Designing a minibinder against a clam perlucin-like protein

A tyrosine juts from a target helix at one end of this binding site, beside a stripe of aliphatic side chains bordered by charges. The target is perlucin-like isoform X1 from Mercenaria mercenaria, possibly a single domain of it, and the binder is a two-helix protein of 65 residues. Every structure and binding effect described here is a computer prediction, not a measurement.

Target sequence: MTVLRLAVVLLYFCYCVGQEQQCSRYHYEEQILAKVVKLEHRLELLEARNNIGGQTDNSLCPDTWIRFRGSCYLFPRGDVNFSAAEYFCVQHGSHLVHVESKSENNFLKNHMRDMKESNYWIGLTDTDVEGTWGWSGTGTYALFTDWSSHSPNNHGGNQHCVFMQFAHNFEWNDMSCDTKYRAICERNLLS

Starting binder: SEKEKIERAAFLMRQLYKTIREYQRVARAAARSKSPREKAALEREMARLQARIDYLMQQIDEALN

In silico complex, binder last:
């Protein structure tokens, strides 16, 4: 047994002893995250083997919405601030997109590359807890992220909303919520 | 069919992400609560959500086999 292995065990123990509830929650969440990533990868491989991940079947989505797995997505035209984008999506029985996996992120990027050069709001904010990025209206932190290099940086101290940035291959960046970008709306197939 | 299995697994994955977000929200509320009664109720909900997460992961694993 190496000195490094012993040091890691001791550091872990020290964290847990000092913060019982947070340490227990951290343990569970870390274990779940690892399993979710493995399940997501297995699904991705199976889709690829069956030539499904590159196909769209929109029969369970409203007209003008596009389907990916268990969700429908709308890309409305027009630049609006974050609150207006959220409101628009809610008015269509949806919400600003919650990008929960690498596969979903890649689907969105591929679709947006075929459209007009624009930036797009996603439903990620740190308005509840500064520096903790959660999906809007849920109070949860993101499991998956695709931050651009050096992001998030909260430049100017007022960047609490997240967009997919055209200039950086639609990687994520933080921005003032008053900035006007396009929306991406997401809803379930079966709601 | 293989297509039906994949679609079921994808649907269950969506439900799993939703349930995990719900767990995180309840866990955060429990950590912030100053009321022992409220905290106990939130911790019971966390246990219920943990069981649902475990069930969903098992169903996804089975669907992917």
């Amino acid at each position: 047994m190496t000195v490094l292995r012993l040091a890691v065990v001791l550091l872990y123990f020290c964290y847990c002893v000092g913060q019982e509830q947070q340490c227990s929650r951290y343990h569970y969440e870390e274990q779940i995250l690892a399993k979710v990533v493995k399940l997501e990868h297995r699904l991705e491989l199976l889709e690829a083997r069956n030539n499904i991940g590159g196909q769209t079947d929109n029969s369970l989505c409203p007209d003008t919405w596009i389907r990916f797995r268990g969700s429908c997505y709308l890309f409305p035209r027009g630049d609006v601030n974050f609150s207006a984008a959220e409101y628009f999506c809610v008015q269509h029985g949806s919400h600003l997109v919650h990008v929960e996996s690498k596969s979903e992120n890649n689907f969105l990027k591929n679709h947006m590359r075929d459209m007009k050069e624009s930036n797009y709001w996603i439903g990620l904010t740190d308005t509840d807890v500064e520096g903790t990025w959660g999906w809007s209206g849920t109070g949860t932190y993101a499991l998956f992220t695709d931050w651009s290099s050096h992001s998030p940086n909260n430049h100017g101290g007022n960047q609490h909303c997240v967009f997919m940035q055209f200039a950086h291959n639609f990687e994520w960046n933080d921005m003032s919520c008053d900035t006007k970008y396009r929306a991406i709306c997401e809803r379930n197939l079966l709601s | 069919s293989e297509k039906e299995k994949i679609e079921r697994a994808a649907f269950l994955m969506r439900q799993l992400y939703k349930t995990i977000r719900e767990y995180q929200r309840v866990a955060r509320a429990a950590a912030r609560s100053k009321s022992p009664r409220e905290k106990a109720a939130l911790e019971r909900e966390m246990a219920r959500l943990q069981a649902r997460i475990d069930y969903l992961m098992q169903q996804i694993d089975e669907a992917l086999n």

The binder's first helix runs along the target's helical stripe, from Tyr28 to Asn50, and reaches neighboring loops. Its second helix lies against target Tyr28, Ile32, Leu39 and Arg42. Every mutation is in the binder, and each mutant is compared with the parent sequence, the best design up to that point.

1. A10S leaves predicted binding about the same. Ala10, in the first helix, rests against target Arg69, while serine only grazes Leu43, Glu47 and Arg69. Exchanging one small side chain for another seems to matter little, and the parent sequence stays.

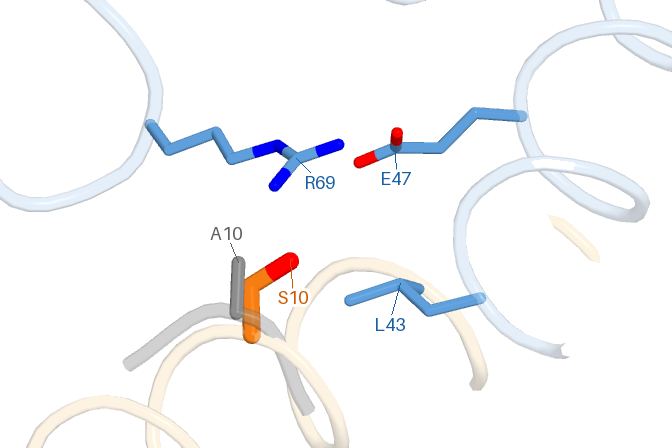
A10S beside target Leu43, Glu47 and Arg69, with the old side chain gray, the new one orange and target residues blue. Each close-up shows one of several predicted models, with close polar atoms joined by dashes; the text counts only contacts that most of the models share.

2. With R21G and A31D together, predicted binding is stronger. In the first helix, Arg21 gives up a hydrogen bond to target His98 and a salt bridge to Glu100, leaving a glycine that skims Thr140 and Tyr141. Asp31 forms a salt bridge with target Arg25, where alanine had no steady contact. The charge pair, the room freed beside the loop, or both may help. This mutant becomes the parent sequence.

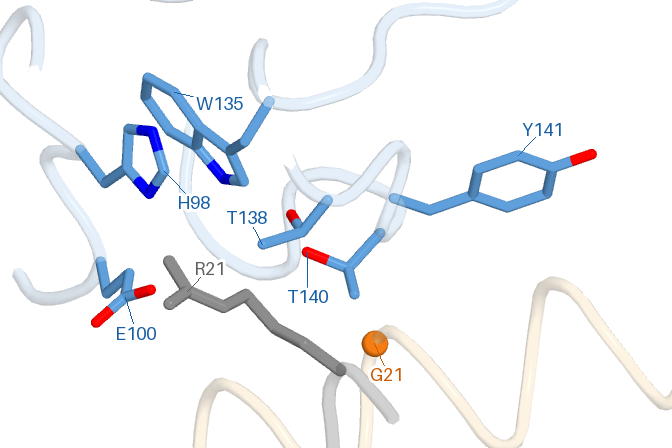
R21G with target His98, Glu100, Thr140 and Tyr141.

3. The mutant carrying I6H and Q50L ranks lower. Early in the first helix, Ile6 lies against target Leu46, Glu47, Asn50 and Ile52. Histidine hydrogen-bonds to Glu47 and reaches Arg69 but leaves Asn50. In the second helix, Leu50 meets target Tyr28 as glutamine did. A polar ring may suit the Leu46 and Ile52 patch poorly, though neither mutation is isolated. Both are dropped.

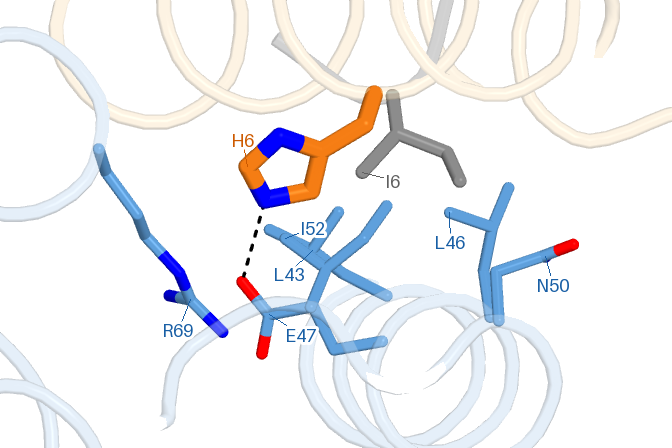
I6H among target Leu46, Glu47, Asn50, Ile52 and Arg69.

4. I60T has a neutral predicted effect. In the second helix, threonine keeps isoleucine's contact with target Leu39, although binder Met57 loses touch with that leucine. The position apparently tolerates a smaller, partly polar residue. The parent sequence is unchanged.

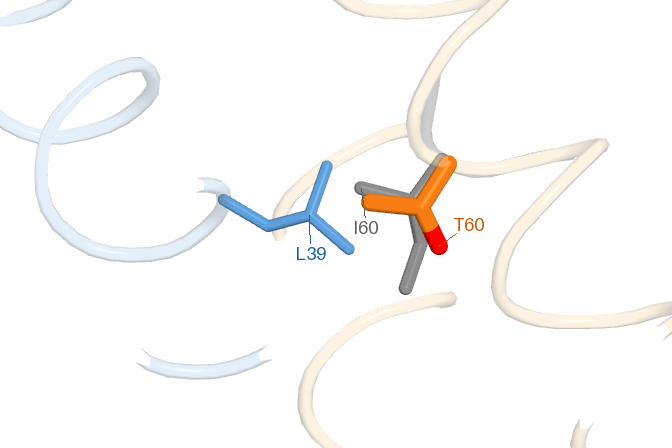
I60T next to target Leu39.

5. Predicted affinity increases with A10F. Alanine reached only target Arg69, whereas phenylalanine also covers Leu43 and Glu47. The ring probably fills space that alanine and serine leave open, lying against the leucine and the carbon chains of the charged residues. Binder Gly21 also gains a backbone hydrogen bond with target Tyr141. A10F is carried forward.

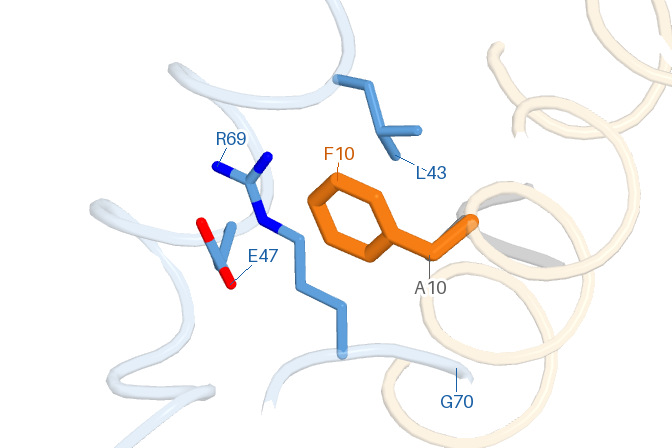
A10F with target Leu43, Glu47, Arg69 and Gly70.

6. K18A with I60H is strongly disfavored by the calculation. Lys18, in the first helix, hydrogen-bonds to target His98 and forms a salt bridge with Glu100; alanine merely brushes Thr140. His60 keeps the contact with target Leu39 and adds Leu43. The cost could come from the lost polar bonds, a polar ring pressed between leucines, or both. The parent sequence stands.

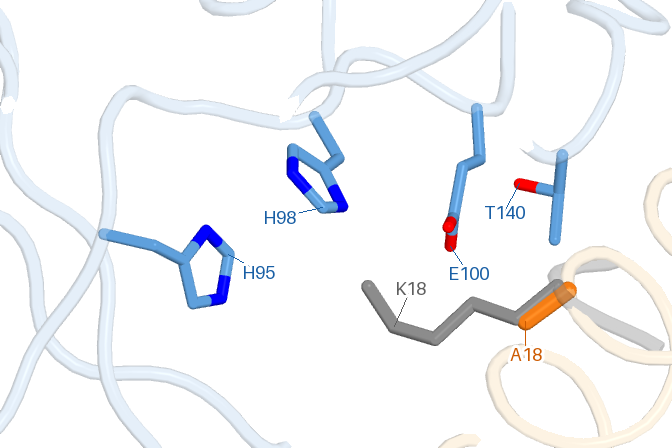
K18A near target His98, Glu100 and Thr140.

7. Combining F10S and I20V makes predicted binding weaker. Ser10 retains target Arg69 but loses Leu43 and Glu47. Val20, midway along the first helix, still meets target Ile32 and Leu143. Given the earlier results at position 10, losing the ring is a likely cause, though valine may contribute. Neither mutation is kept.

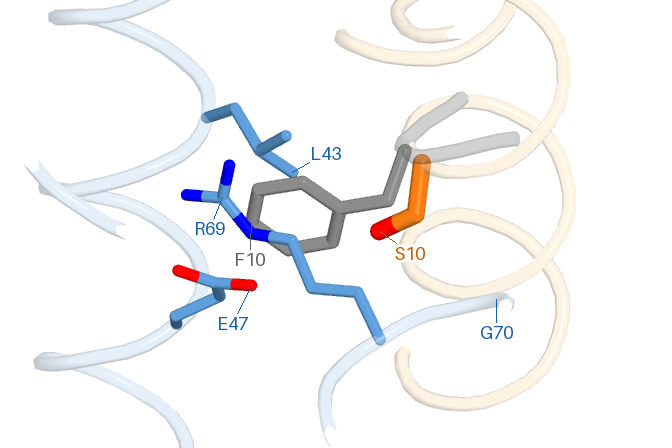
F10S with target Leu43, Glu47, Arg69 and Gly70.

8. For I6F, predicted affinity decreases sharply. Phenylalanine keeps target Leu46 and Ile52, leaves Asn50, and spreads onto Leu43, Glu47 and Arg69, the surface binder Phe10 already uses. Phe10 in turn loses Glu47. The rings may be competing for space, so a wider footprint need not mean a better fit. Ile6 stays.

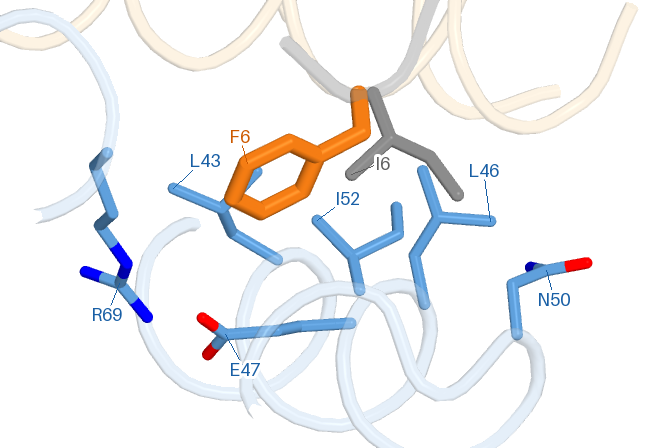
I6F among target Leu43, Leu46, Glu47, Ile52 and Arg69.

9. I60V ranks lower than the parent sequence. Valine touches target Leu39 just as isoleucine does, while farther away binder Tyr17 loses its packing against target Glu40. Similarly sized threonine was tolerated in an earlier parent sequence, and the contacts do not explain the difference. The mutation is discarded.

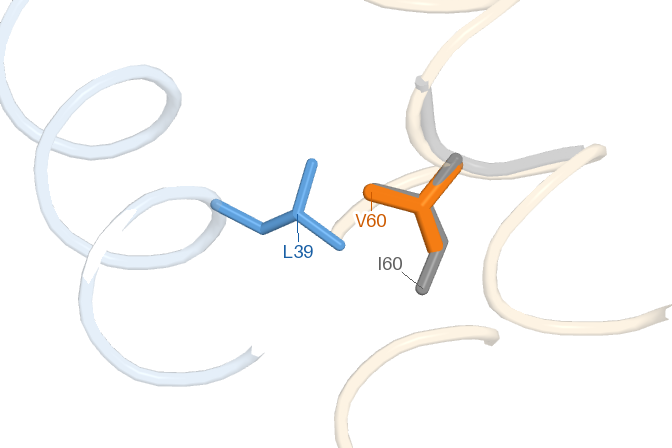
I60V next to target Leu39.

10. Q50M makes no real difference to predicted affinity. Methionine lies against target Tyr28, as glutamine does. Both are long and flexible, and greater hydrophobicity seems to add little here, so Gln50 remains.

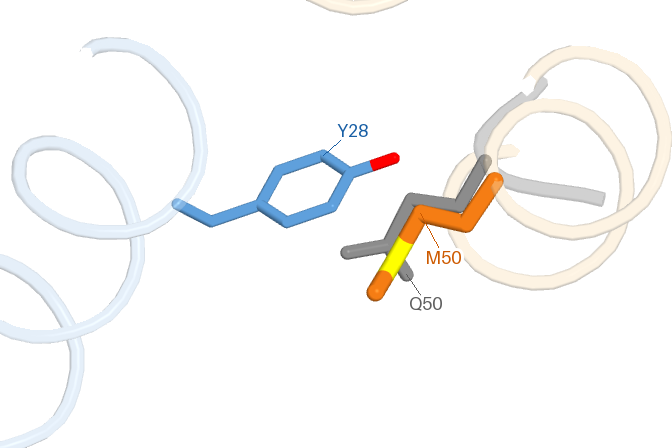
Q50M beside target Tyr28.

11. E7N ranks level with the parent sequence. Glu7, in the first helix, forms a salt bridge with target Arg67 but also sits near the like charge of Asp57. Asparagine hydrogen-bonds to Arg67 instead. Losing both an attraction and a repulsion may balance out, and the mutation is not adopted.

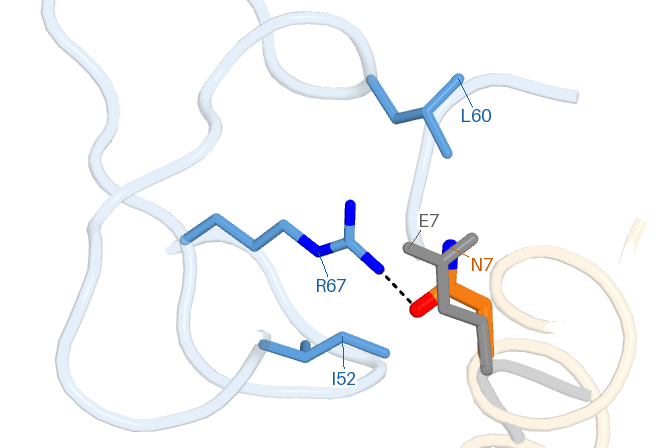
E7N with target Ile52, Leu60 and Arg67.

12. The predicted effect of Y23I plus I60V is negative. Tyr23, in the first helix, lies against target Tyr28 and Glu29, which isoleucine scarcely reaches. Val60 still meets target Leu39. Lost aromatic contact may hurt, but I60V ranks lower by itself, so the share due to Y23I is unclear. Both are set aside.

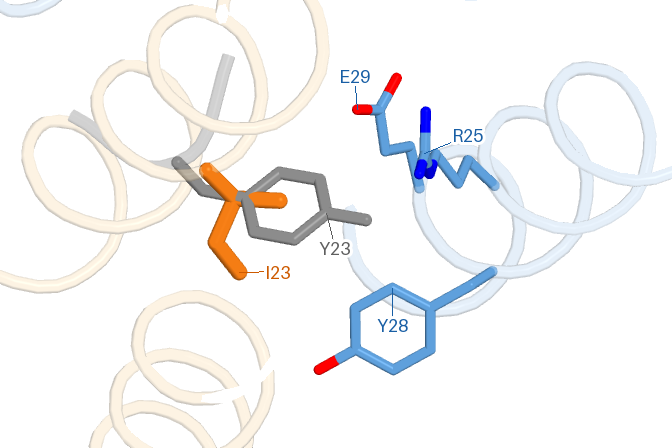
Y23I near target Arg25, Tyr28 and Glu29.

13. With D54Q, predicted binding holds steady. Asp54, in the second helix, only brushes target Tyr28, and glutamine is equally marginal against Ile32. Little is apparently gained or lost, and the parent sequence stays.

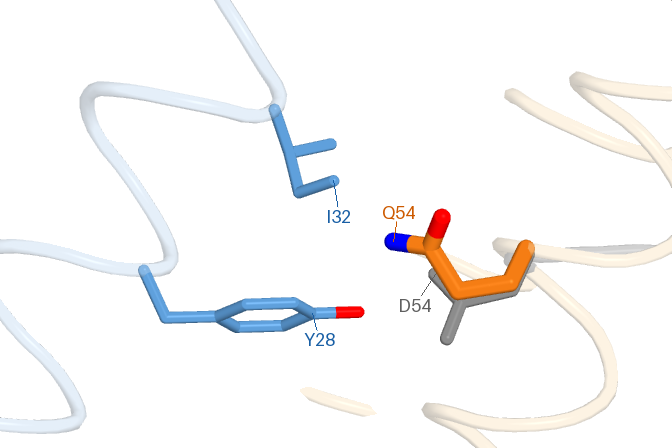
D54Q with target Tyr28 and Ile32.

14. The calculation is indifferent to E2Q. At the tip of the first helix, glutamate grazes target Asn50, and glutamine grazes Leu46 and Asn50. Charge seems unimportant at this edge, and Glu2 is retained.

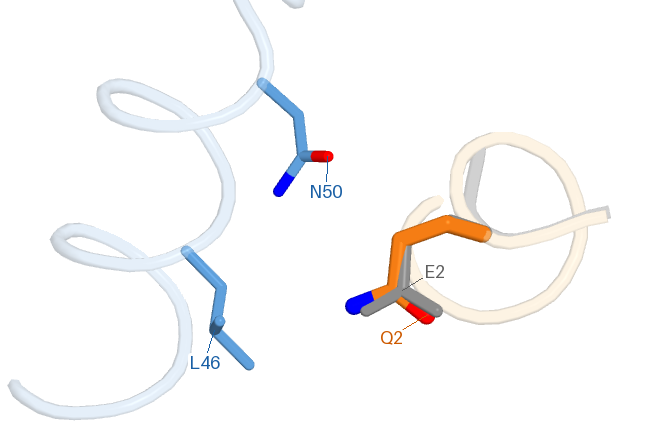
E2Q near target Leu46 and Asn50.

15. Predicted binding is weaker for F10R together with G21R. Arg10 keeps target Leu43 and forms salt bridges with Glu40 and Glu47, but comes close to the positive Arg69. Arg21 rests on target Thr140, and glycine's backbone hydrogen bond to Tyr141 disappears. The new salt bridges seem not to repay the combined losses, which cannot be apportioned. The parent sequence is unchanged.

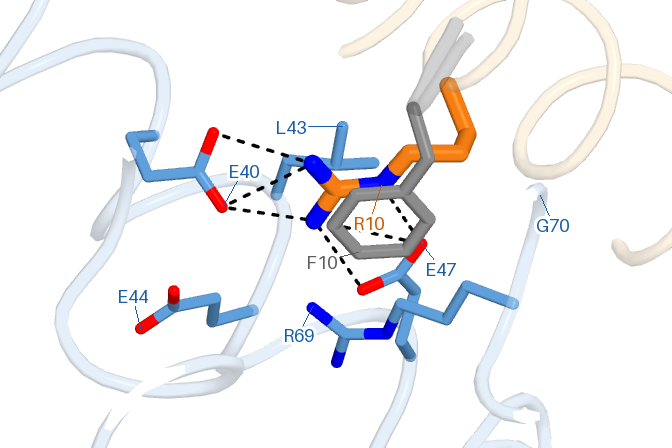
F10R among target Glu40, Leu43, Glu47 and Arg69.

16. Q24F with I60T is favored by the calculation. Gln24, in the first helix, hardly reaches target Glu29, Tyr141 and Leu143. Phenylalanine settles against all of them and Leu33, while Thr60 maintains contact with target Leu39. Since I60T was neutral earlier, the ring filling a largely hydrophobic hollow is the likelier cause, although Q24F is never tested alone. Both mutations are kept.

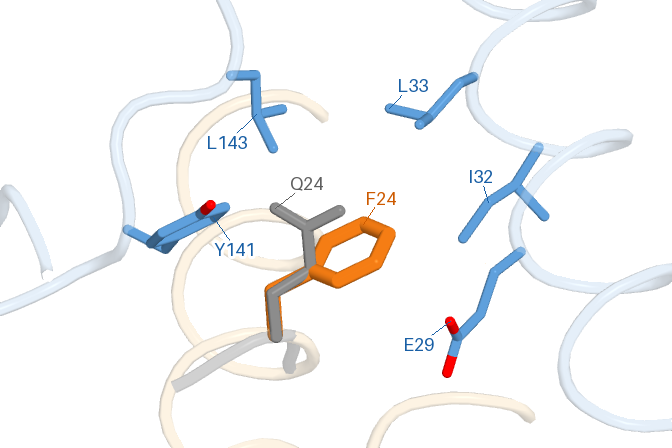
Q24F with target Glu29, Leu33, Tyr141 and Leu143.

The best design carries A10F, R21G, Q24F, A31D and I60T. It ranks far higher than the starting binder, and its interface is predicted with confidence.

Final binder: SEKEKIERAFFLMRQLYKTIGEYFRVARAADRSKSPREKAALEREMARLQARIDYLMQQTDEALN

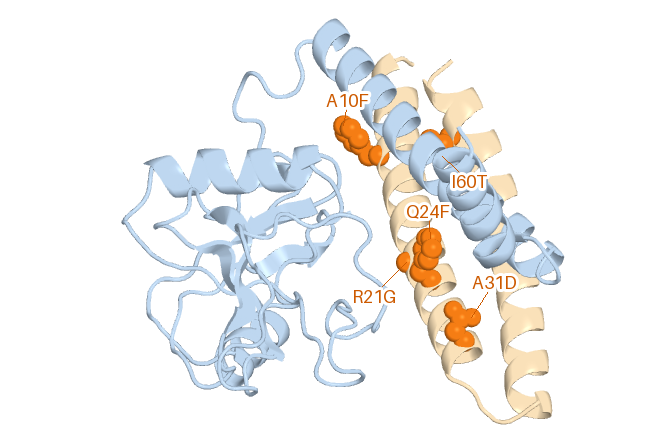
The final complex, with the target pale blue, the binder pale orange and side chains that differ from the start as orange spheres.

For this target, the predictions favor a first helix with well-fitted hydrophobic side chains: isoleucine at 6 against target Leu46 and Ile52, phenylalanine at 10 over Leu43, Glu47 and Arg69, and probably phenylalanine at 24 between Leu33, Tyr141 and Leu143. Binder Met13, Leu16, Tyr17, Ile20 and Tyr23 continue this surface, with Met57 and Leu64 contributing from the second helix. Glycine at 21 beside the target loop and aspartate at 31 facing target Arg25 are favored as a pair. Binder Arg14 and Asp61 make modelled salt bridges to target Glu186 and Arg42, though neither is varied.

Binder positions 2, 7, 50 and 54 tolerate the single mutations tried, and position 60 accepts isoleucine or threonine. The calculation disfavors phenylalanine at 6 alongside Phe10, and valine at 60. On the less certain evidence of paired mutations, it also argues against histidine at 6 or 60, removing Lys18, and giving up the ring at 10.